The target, a cold-shock domain (CSD) protein from Candidatus Woesearchaeota: MKGTVKFFNTGKGFGFIAGEDGKEYFVHLTAIADGSRLRENDAVTFDVEQGDRGPKAVNVKLDKGTEEESPAEEATEAPAEEAPAEEAPQEEQAETQEN

The starting design, a 92-residue minibinder: SPVMRAERELRRITREGIRELERVARKEGISRRLARRVRRDMIEARIDFMNFYRRFAREFPGEEAEILEMVKGAQPILYDIMIELAVEEAHQ

Folding the sequences together gives this model.
């Protein structure tokens, strides 16, 4: 399951993950499989373990490899659309008559 | 006030966790020094849970009761983990 870290206290090693299912899950640093330090808004993958006291996140891993390692490489796909200074309505360039 | 009531509830749950720590410490042979450290960590975690409650209740007005129940559910989970780690440390 994928989720986003809503809160993590690195000093005490616990936090909460908002799962893609709309639920929030407790996480402890001992359940982080890759030893990463979680921060607010980090994307993660995790499993849910049902314990005697309710569900908790286990096997938590940062999912940032997708965001950091593949800048889409093909960055070429973005250029055409971002080059349209057109949205900068060239017309008001014509009226960039500094008033 | 809701904040004072929340703090009382978190303190109660922390006392229950400390009682369980003491019970397990006698059963598993956790040293008094290790048990005192874990007890201190439980008290400090209560403070962190209270700060989390205040922050999230402010960010999501009207959801204070849900946030409180989430925190109250998380306390015993963390305390059980702390006790488990203490047992493992005592047996090293």
């Amino acid at each position: 399951m994928k989720g986003t870290v809503k809160f993590f206290n690195t000093g005490k090693g616990f936090g909460f993950i908002a799962g893609e299912d709309g639920k929030e899950y407790f996480v402890h640093l001992t359940a982080i499989a890759d030893g990463s330090r979680l921060r607010e808004n980090d994307a993660v993958t995790f499993d849910v373990e049902q314990g005697d006291r309710g569900p908790k996140a286990v096997n938590v891993k940062l999912d940032k490899g997708t965001e950091e390692e593949s800048p889409a490489e093909e960055a070429t796909e973005a250029p055409a659309e971002e080059a349209p200074a057109e949205e900068a309505p060239q017309e008001e360039q014509a009226e960039t008559q500094e008033n | 006030s809701p904040v004072m009531r929340a703090e009382r509830e978190l303190r109660r749950i922390t006392r229950e966790g400390i009682r369980e720590l003491e019970r397990v410490a006698r059963k598993e042979g956790i040293s008094r020094r290790l048990a005192r450290r874990v007890r201190r960590d439980m008290i400090e975690a209560r403070i962190d849970f209270m700060n989390f409650y205040r922050r999230f209740a402010r960010e999501f007005p009207g959801e204070e009761a849900e946030i409180l129940e989430m925190v109250k559910g998380a306390q015993p989970i963390l305390y059980d983990i702390m006790i488990e780690l203490a047992v493992e440390e005592a047996h090293q």

The site lies mostly on the target's strands, which carry an aromatic patch of Phe7, Phe14, Phe16, Phe26 and His28, along with Lys6, Asn9, Gly22, Glu24 and Lys56. Target loops add Lys12, Glu40 and Arg53. The binder meets this surface with its second and third helices.

All structures and effects here are computed, not measured, and come from comparing predicted interfaces. Each variant is judged against its parent, the best design up to that point.

## Variant 1

What does I77E do to the starting design?

Predicted binding is reduced. In the parent, Ile77 on binder helix 3 rests against target Phe26 and Arg53; with glutamate there, the binder cannot be placed reliably. A charge beside the aromatic ring may be costly in this setting, even with an arginine nearby.

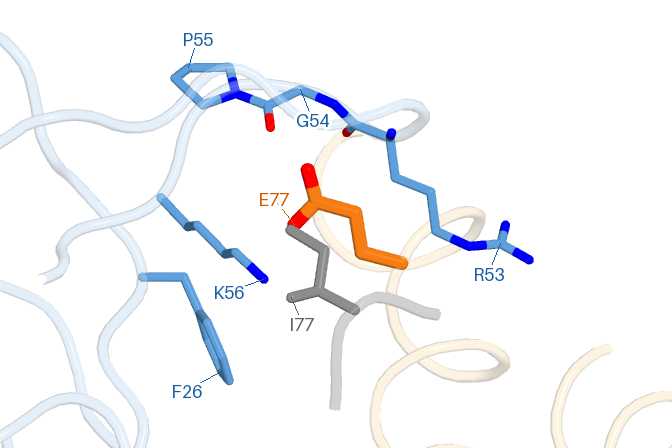
I77E laid onto the parent's pose near target Phe26, Arg53 and Lys56, with the old side chain gray, the new one orange and target residues blue. Here and below, any dashes link polar atoms that lie close in one sampled model; only those that persist from model to model count as bonds in the text.

## Variant 2

What if I77A shortens the same side chain?

Predicted binding is essentially unchanged. Binder Ala77 still touches target Phe26 and Arg53, although the pose shifts and binder Leu85 loses contact with target Thr30. The full bulk of isoleucine seems unnecessary here, but the parent stays.

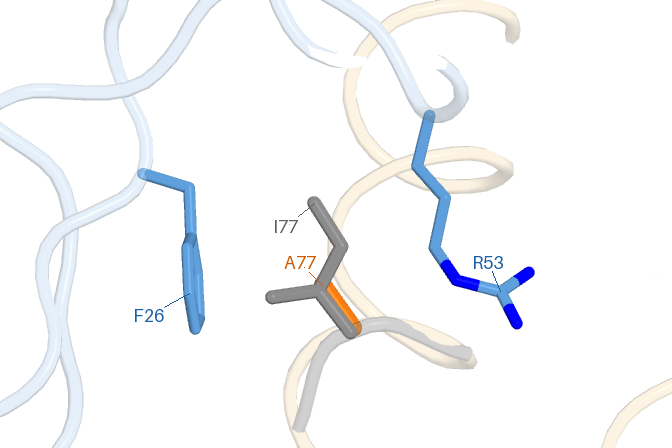
I77A beside target Phe26 and Arg53, with the parent laid onto the new pose.

## Variant 3

How does I77Q, a polar but neutral swap, fare?

Predicted affinity stays about level. Gln77 keeps the isoleucine's contacts with target Phe26 and Arg53. Elsewhere, binder Ile81 reaches target Phe26, while binder Leu85 leaves target Thr30. Glutamine resembles glutamate in shape, which suggests that charge was the difficulty with I77E.

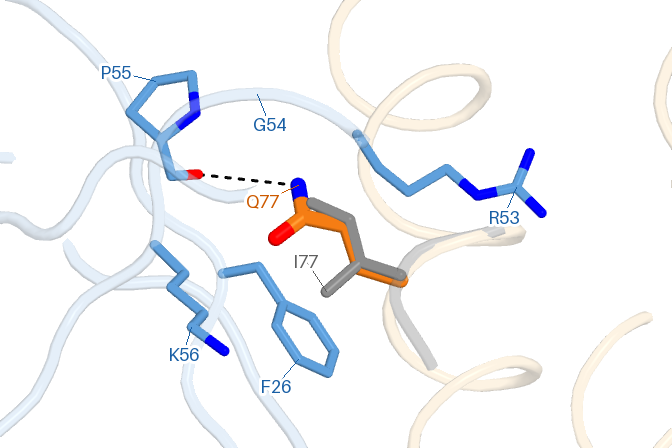
I77Q with target Phe26, Arg53 and Lys56.

## Variant 4

What happens with F49Y+I77H+I81L+L85D?

The predicted effect is negative. In the parent, Phe49 on helix 2 meets target Phe14. On helix 3, Ile77 meets target Phe26 and Arg53, Ile81 target His28, and Leu85 target Thr30. The variant has no dependable pose. Making several nonpolar contacts more polar could explain the loss, but the swaps cannot be separated here.

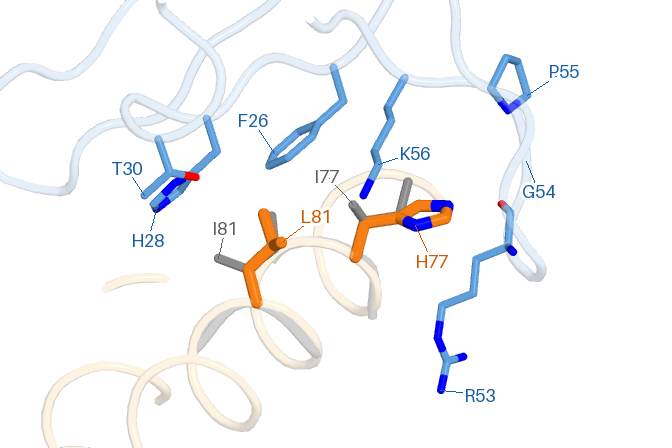
I77H and I81L laid onto the parent's pose near target Phe26, His28, Thr30 and Arg53.

## Variant 5

How does A45L+F49L+D80Q+L85P compare with the parent?

It is expected to be a weaker binder. The parent's Ala45 grazes target Lys12, its Phe49 and Leu85 lie against target Phe14 and Thr30 respectively, and its Asp80 forms a salt bridge with target Arg53. The variant's placement is uncertain. Glutamine lacks the charge for that bridge and proline tends to disrupt helices, so either could contribute.

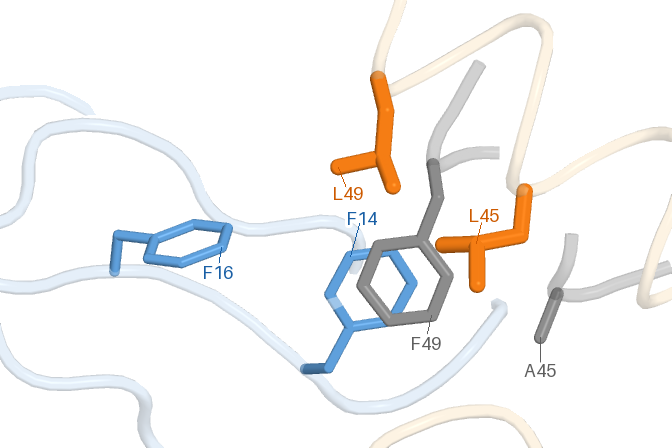
F49L and A45L with target Phe14 and Phe16.

## Variant 6

What does I77L, which moves the side chain's branch, change?

Predicted binding is about the same. Binder Leu77 sits against target Phe26 and Arg53 as isoleucine does. With alanine and glutamine also tolerated, this position appears to demand no exact shape.

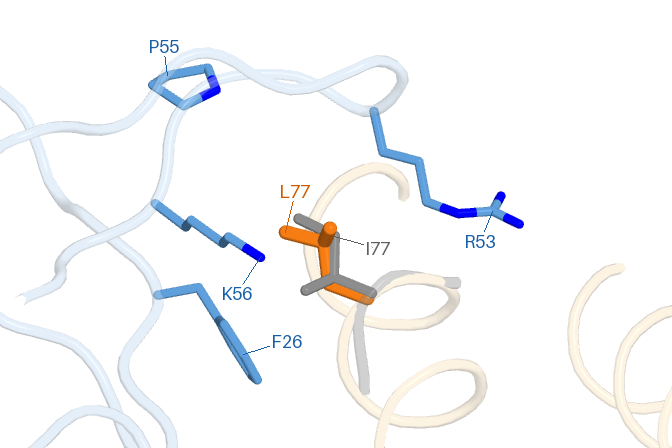
I77L beside target Phe26, Arg53, Pro55 and Lys56.

## Variant 7

What comes of A74V+P76K+I77A+L78K, all on binder helix 3?

Predicted affinity falls. The parent's Ala74 lies against target Phe16 and Phe26, its Pro76 against target Arg53, and its Leu78 against target Phe14, Phe26 and His28. No trustworthy pose emerges for the variant. I77A alone is neutral, which points to the other swaps or their combination: valine might crowd the rings, and lysine at 78 would bring a charge among them.

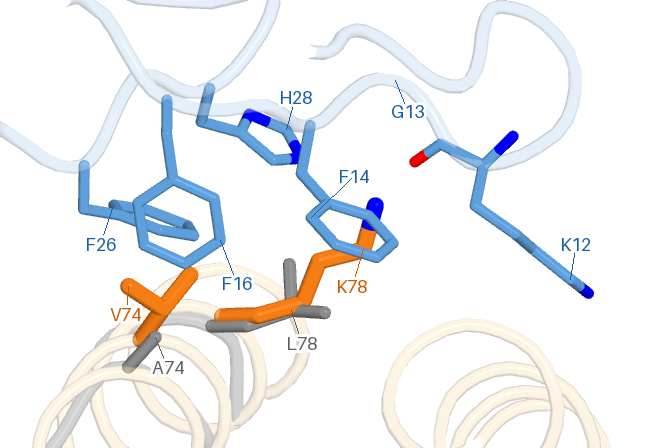
L78K and A74V laid onto the parent's pose near target Phe14, Phe16, Phe26 and His28.

## Variant 8

What is the effect of F49N on binder helix 2?

The variant is predicted to bind worse. The parent's Phe49 meets target Phe14 ring to ring, whereas with Asn49 the binder has no well-defined placement. A small polar amide is probably a poor cover for this nonpolar surface.

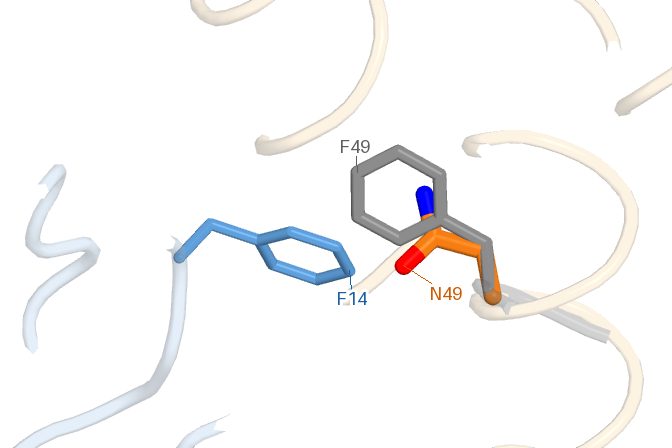
F49N laid onto the parent's pose beside target Phe14.

## Variant 9

How does the design respond to E44I+A45T+F49W+L78P?

Predicted binding is reduced. The parent's Glu44 touches target Lys12, as its Ala45 does faintly, while its Phe49 and Leu78 share target Phe14. Leu78 also reaches target Phe26 and His28. The new pose is too uncertain to read. Proline may distort helix 3 and tryptophan may be too large, but no single swap can be blamed.

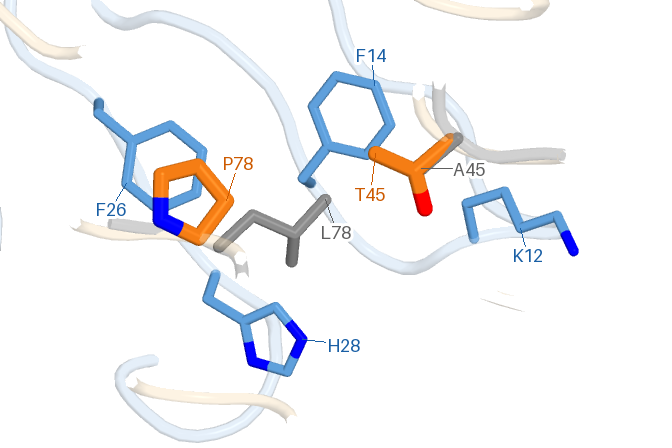
L78P and A45T laid onto the parent's pose near target Lys12, Phe14, Phe26 and His28.

## Variant 10

What does P76R do on binder helix 3?

Predicted affinity rises sharply, and this variant becomes the parent. Arg76 lies against target Arg53 as proline did, now bringing two positive charges close together. Binder Phe56 gains a contact with target Glu24, and binder Leu85 loses target Thr30.

These contacts hardly explain so large a gain. One plausible cause is the backbone: proline lacks the amide hydrogen that a helix uses for bonding, so replacing it may steady helix 3.

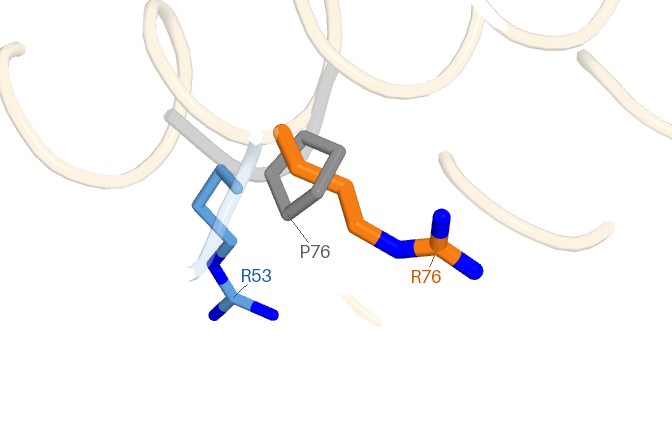
P76R beside target Arg53, with the earlier binder laid onto the new pose.

## Variant 11

With Arg76 carried forward, what does I77D do?

The predicted effect is strongly negative. In this parent, Ile77 touches target Phe26, Arg53 and Lys56. Asp77 keeps Phe26 and Arg53, loses Lys56 and forms no salt bridge. The short acid may pay for being partly shielded from water without gaining a charged partner.

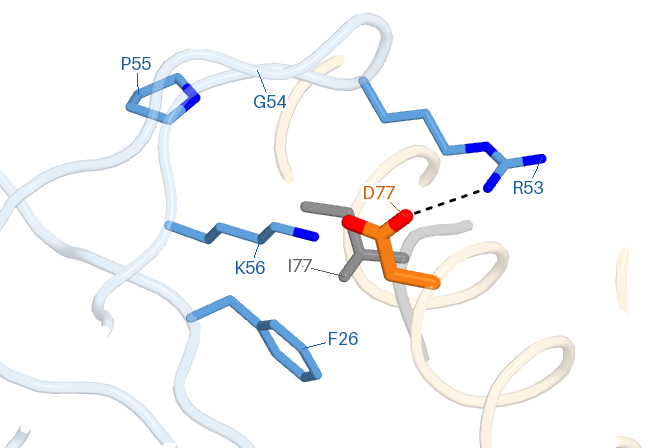
I77D with target Phe26, Arg53 and Lys56.

## Variant 12

What follows from E7R+F49Y+G73E+L78I?

This variant is predicted to bind far worse. The parent's Glu7, on helix 1, has no lasting target contact, and its Gly73 only brushes target Arg53. Its Phe49 covers target Phe14 and Phe16, and its Leu78 target Phe14 and Phe26. The variant cannot be positioned with confidence. Altered packing over the aromatic patch is a possible cause, though the new charges may also matter.

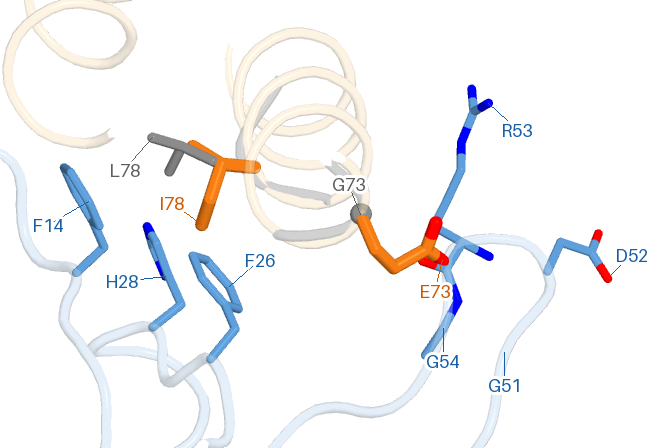
L78I and G73E laid onto the parent's pose near target Phe14, Phe26, His28 and Arg53.

## Variant 13

What if D80E lengthens an acid on binder helix 3?

Predicted affinity falls. Asp80 both lies against target Arg53 and forms a salt bridge with it; Glu80 keeps only the bridge. Since the charge is the same, close packing against this arginine seems to count in its own right.

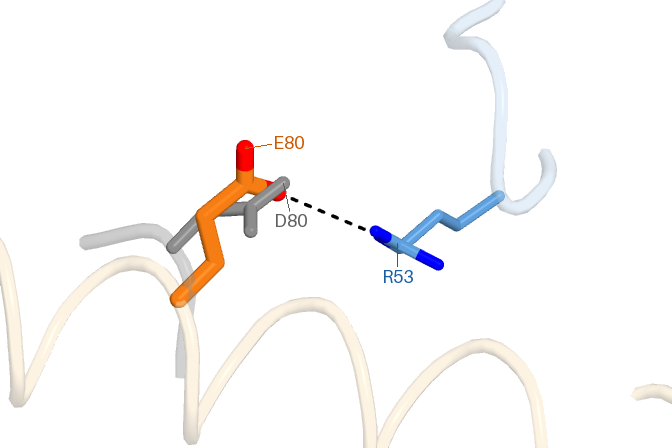
D80E beside target Arg53.

## Variant 14

How does F56Y+F60K+I77E+D80F turn out?

Predicted binding is greatly improved, and all four swaps join Arg76 in the new parent. The pose shifts. Binder Glu77 keeps the isoleucine's contacts with target Phe26, Arg53 and Lys56, and adds salt bridges to Arg53 and Lys56. Binder Phe80 gives up the aspartate's bridge but still rests on Arg53, whose charge is no longer close to that of binder Arg76.

On helix 2, Tyr56 keeps target Glu24 but loses target Lys6. In a binder loop, Lys60 hydrogen-bonds to the backbone of target Gly22, where Phe60 had no steady partner.

No swap can take the credit alone. Still, I77E by itself lowered predicted binding in the starting design, so its surroundings may matter. Perhaps removing the binder's Asp80 frees target Arg53 to pair with Glu77.

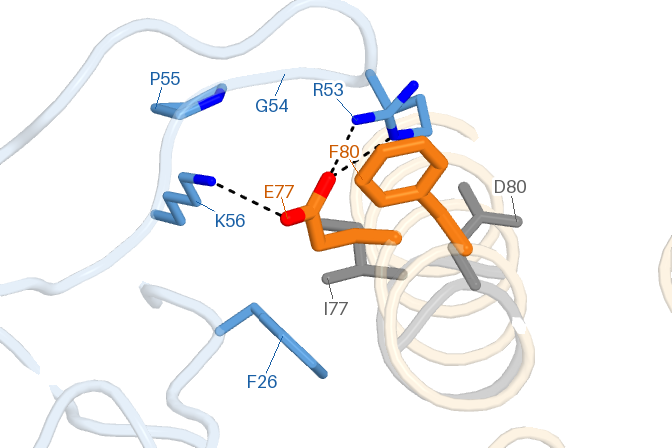
I77E and D80F with target Phe26, Arg53 and Lys56.

## Variant 15

What does Y56L do to this parent?

The predicted effect is positive, and the swap is carried forward. Where Tyr56 touched target Glu24, Leu56 touches both Glu24 and Lys6. The pose shifts, and binder Met70 loses its contact with Glu24. Leucine may fit the carbon stems of these charged target side chains better than the bulkier tyrosine.

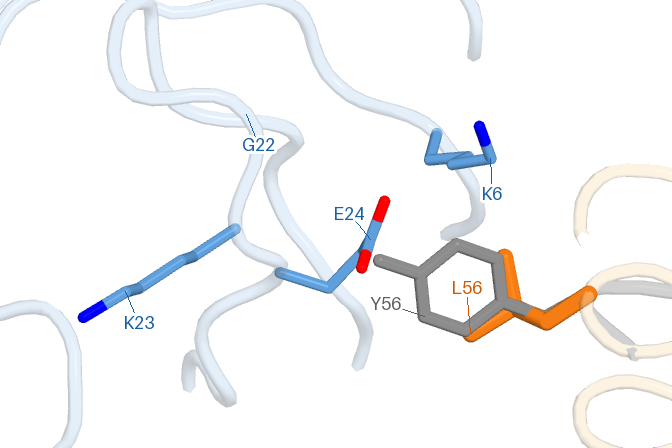
Y56L with target Lys6, Gly22, Lys23 and Glu24.

## Variant 16

What happens when F49L removes a ring from binder helix 2?

Predicted binding is practically unchanged, so the parent keeps Phe49. The pose moves, but Leu49 covers target Phe14 and Phe16 as phenylalanine does. Nonpolar bulk appears to matter more here than an aromatic ring.

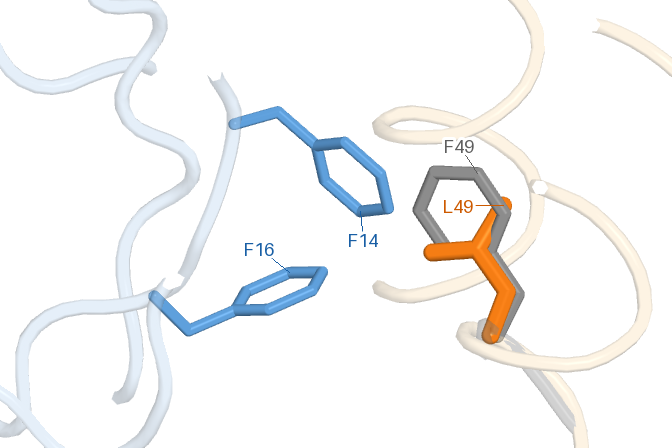
F49L beside target Phe14 and Phe16, with the parent laid onto the new pose.

## Variant 17

What happens when F49Y adds a hydroxyl to that ring?

The variant is expected to be a weaker binder. Tyr49 meets target Phe14 and Phe16 just as Phe49 does, so the contacts do not explain the drop. Taken with the asparagine and leucine results, it suggests that polar groups sit poorly here.

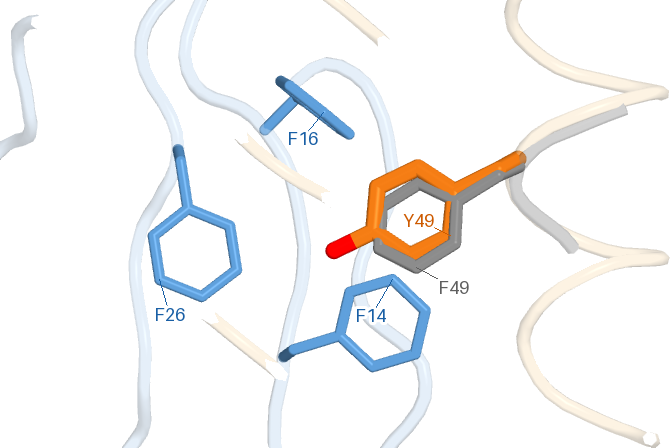
F49Y with target Phe14, Phe16 and Phe26.

## The best design and what the target wants

Variant 15 ranks highest and is predicted to bind far better than the start, with a confidently modelled interface. It differs from the start by F56L+F60K+P76R+I77E+D80F.

Its sequence: SPVMRAERELRRITREGIRELERVARKEGISRRLARRVRRDMIEARIDFMNFYRRLAREKPGEEAEILEMVKGAQRELYFIMIELAVEEAHQ

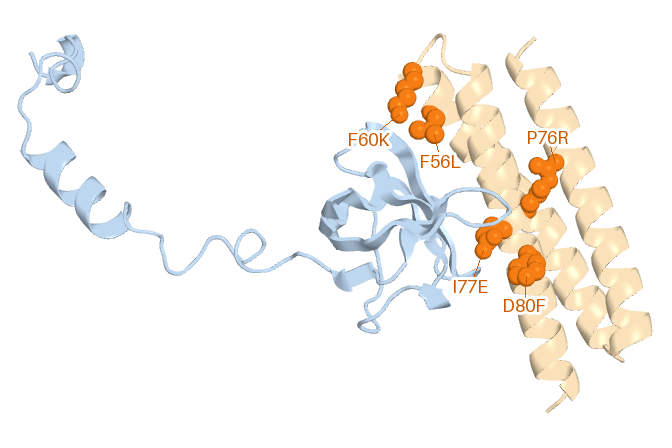
The whole final complex, with the target pale blue, the binder pale orange and the side chains that differ from the start as orange spheres.

The predictions favor a nonpolar center over the target's aromatic patch. Binder Phe49 covers target Phe14 and Phe16, and leucine serves about as well. Binder Phe52, Met70, Ala74, Leu78 and Ile81 complete the cover, extending it to target Phe7, Phe26 and His28. None of those five is swapped alone, so their roles rest mainly on modelled contacts.

Around that center, the favored design matches the target's polar groups. Binder Glu44 pairs with target Lys12, binder Arg55 with target Glu40, and binder Glu59 with target Lys6, while binder Asp48 hydrogen-bonds to target Asn9. Binder Lys60 engages target Glu24 and the Gly22 backbone. At binder position 56, leucine is preferred to tyrosine.

Facing target Arg53 and Lys56, the predictions favor arginine over proline at binder position 76, and Glu77 together with Phe80, a pairing seen only alongside the swaps at 56 and 60. In the starting design, position 77 also accepts neutral side chains of several sizes.

The predictions argue against polar side chains at binder position 49, proline at 76, lengthening Asp80 to glutamate, and adding an acid at 77 by itself while Asp80 remains. Replacing binder Leu78 also calls for caution, since every combination that does so is predicted to bind worse.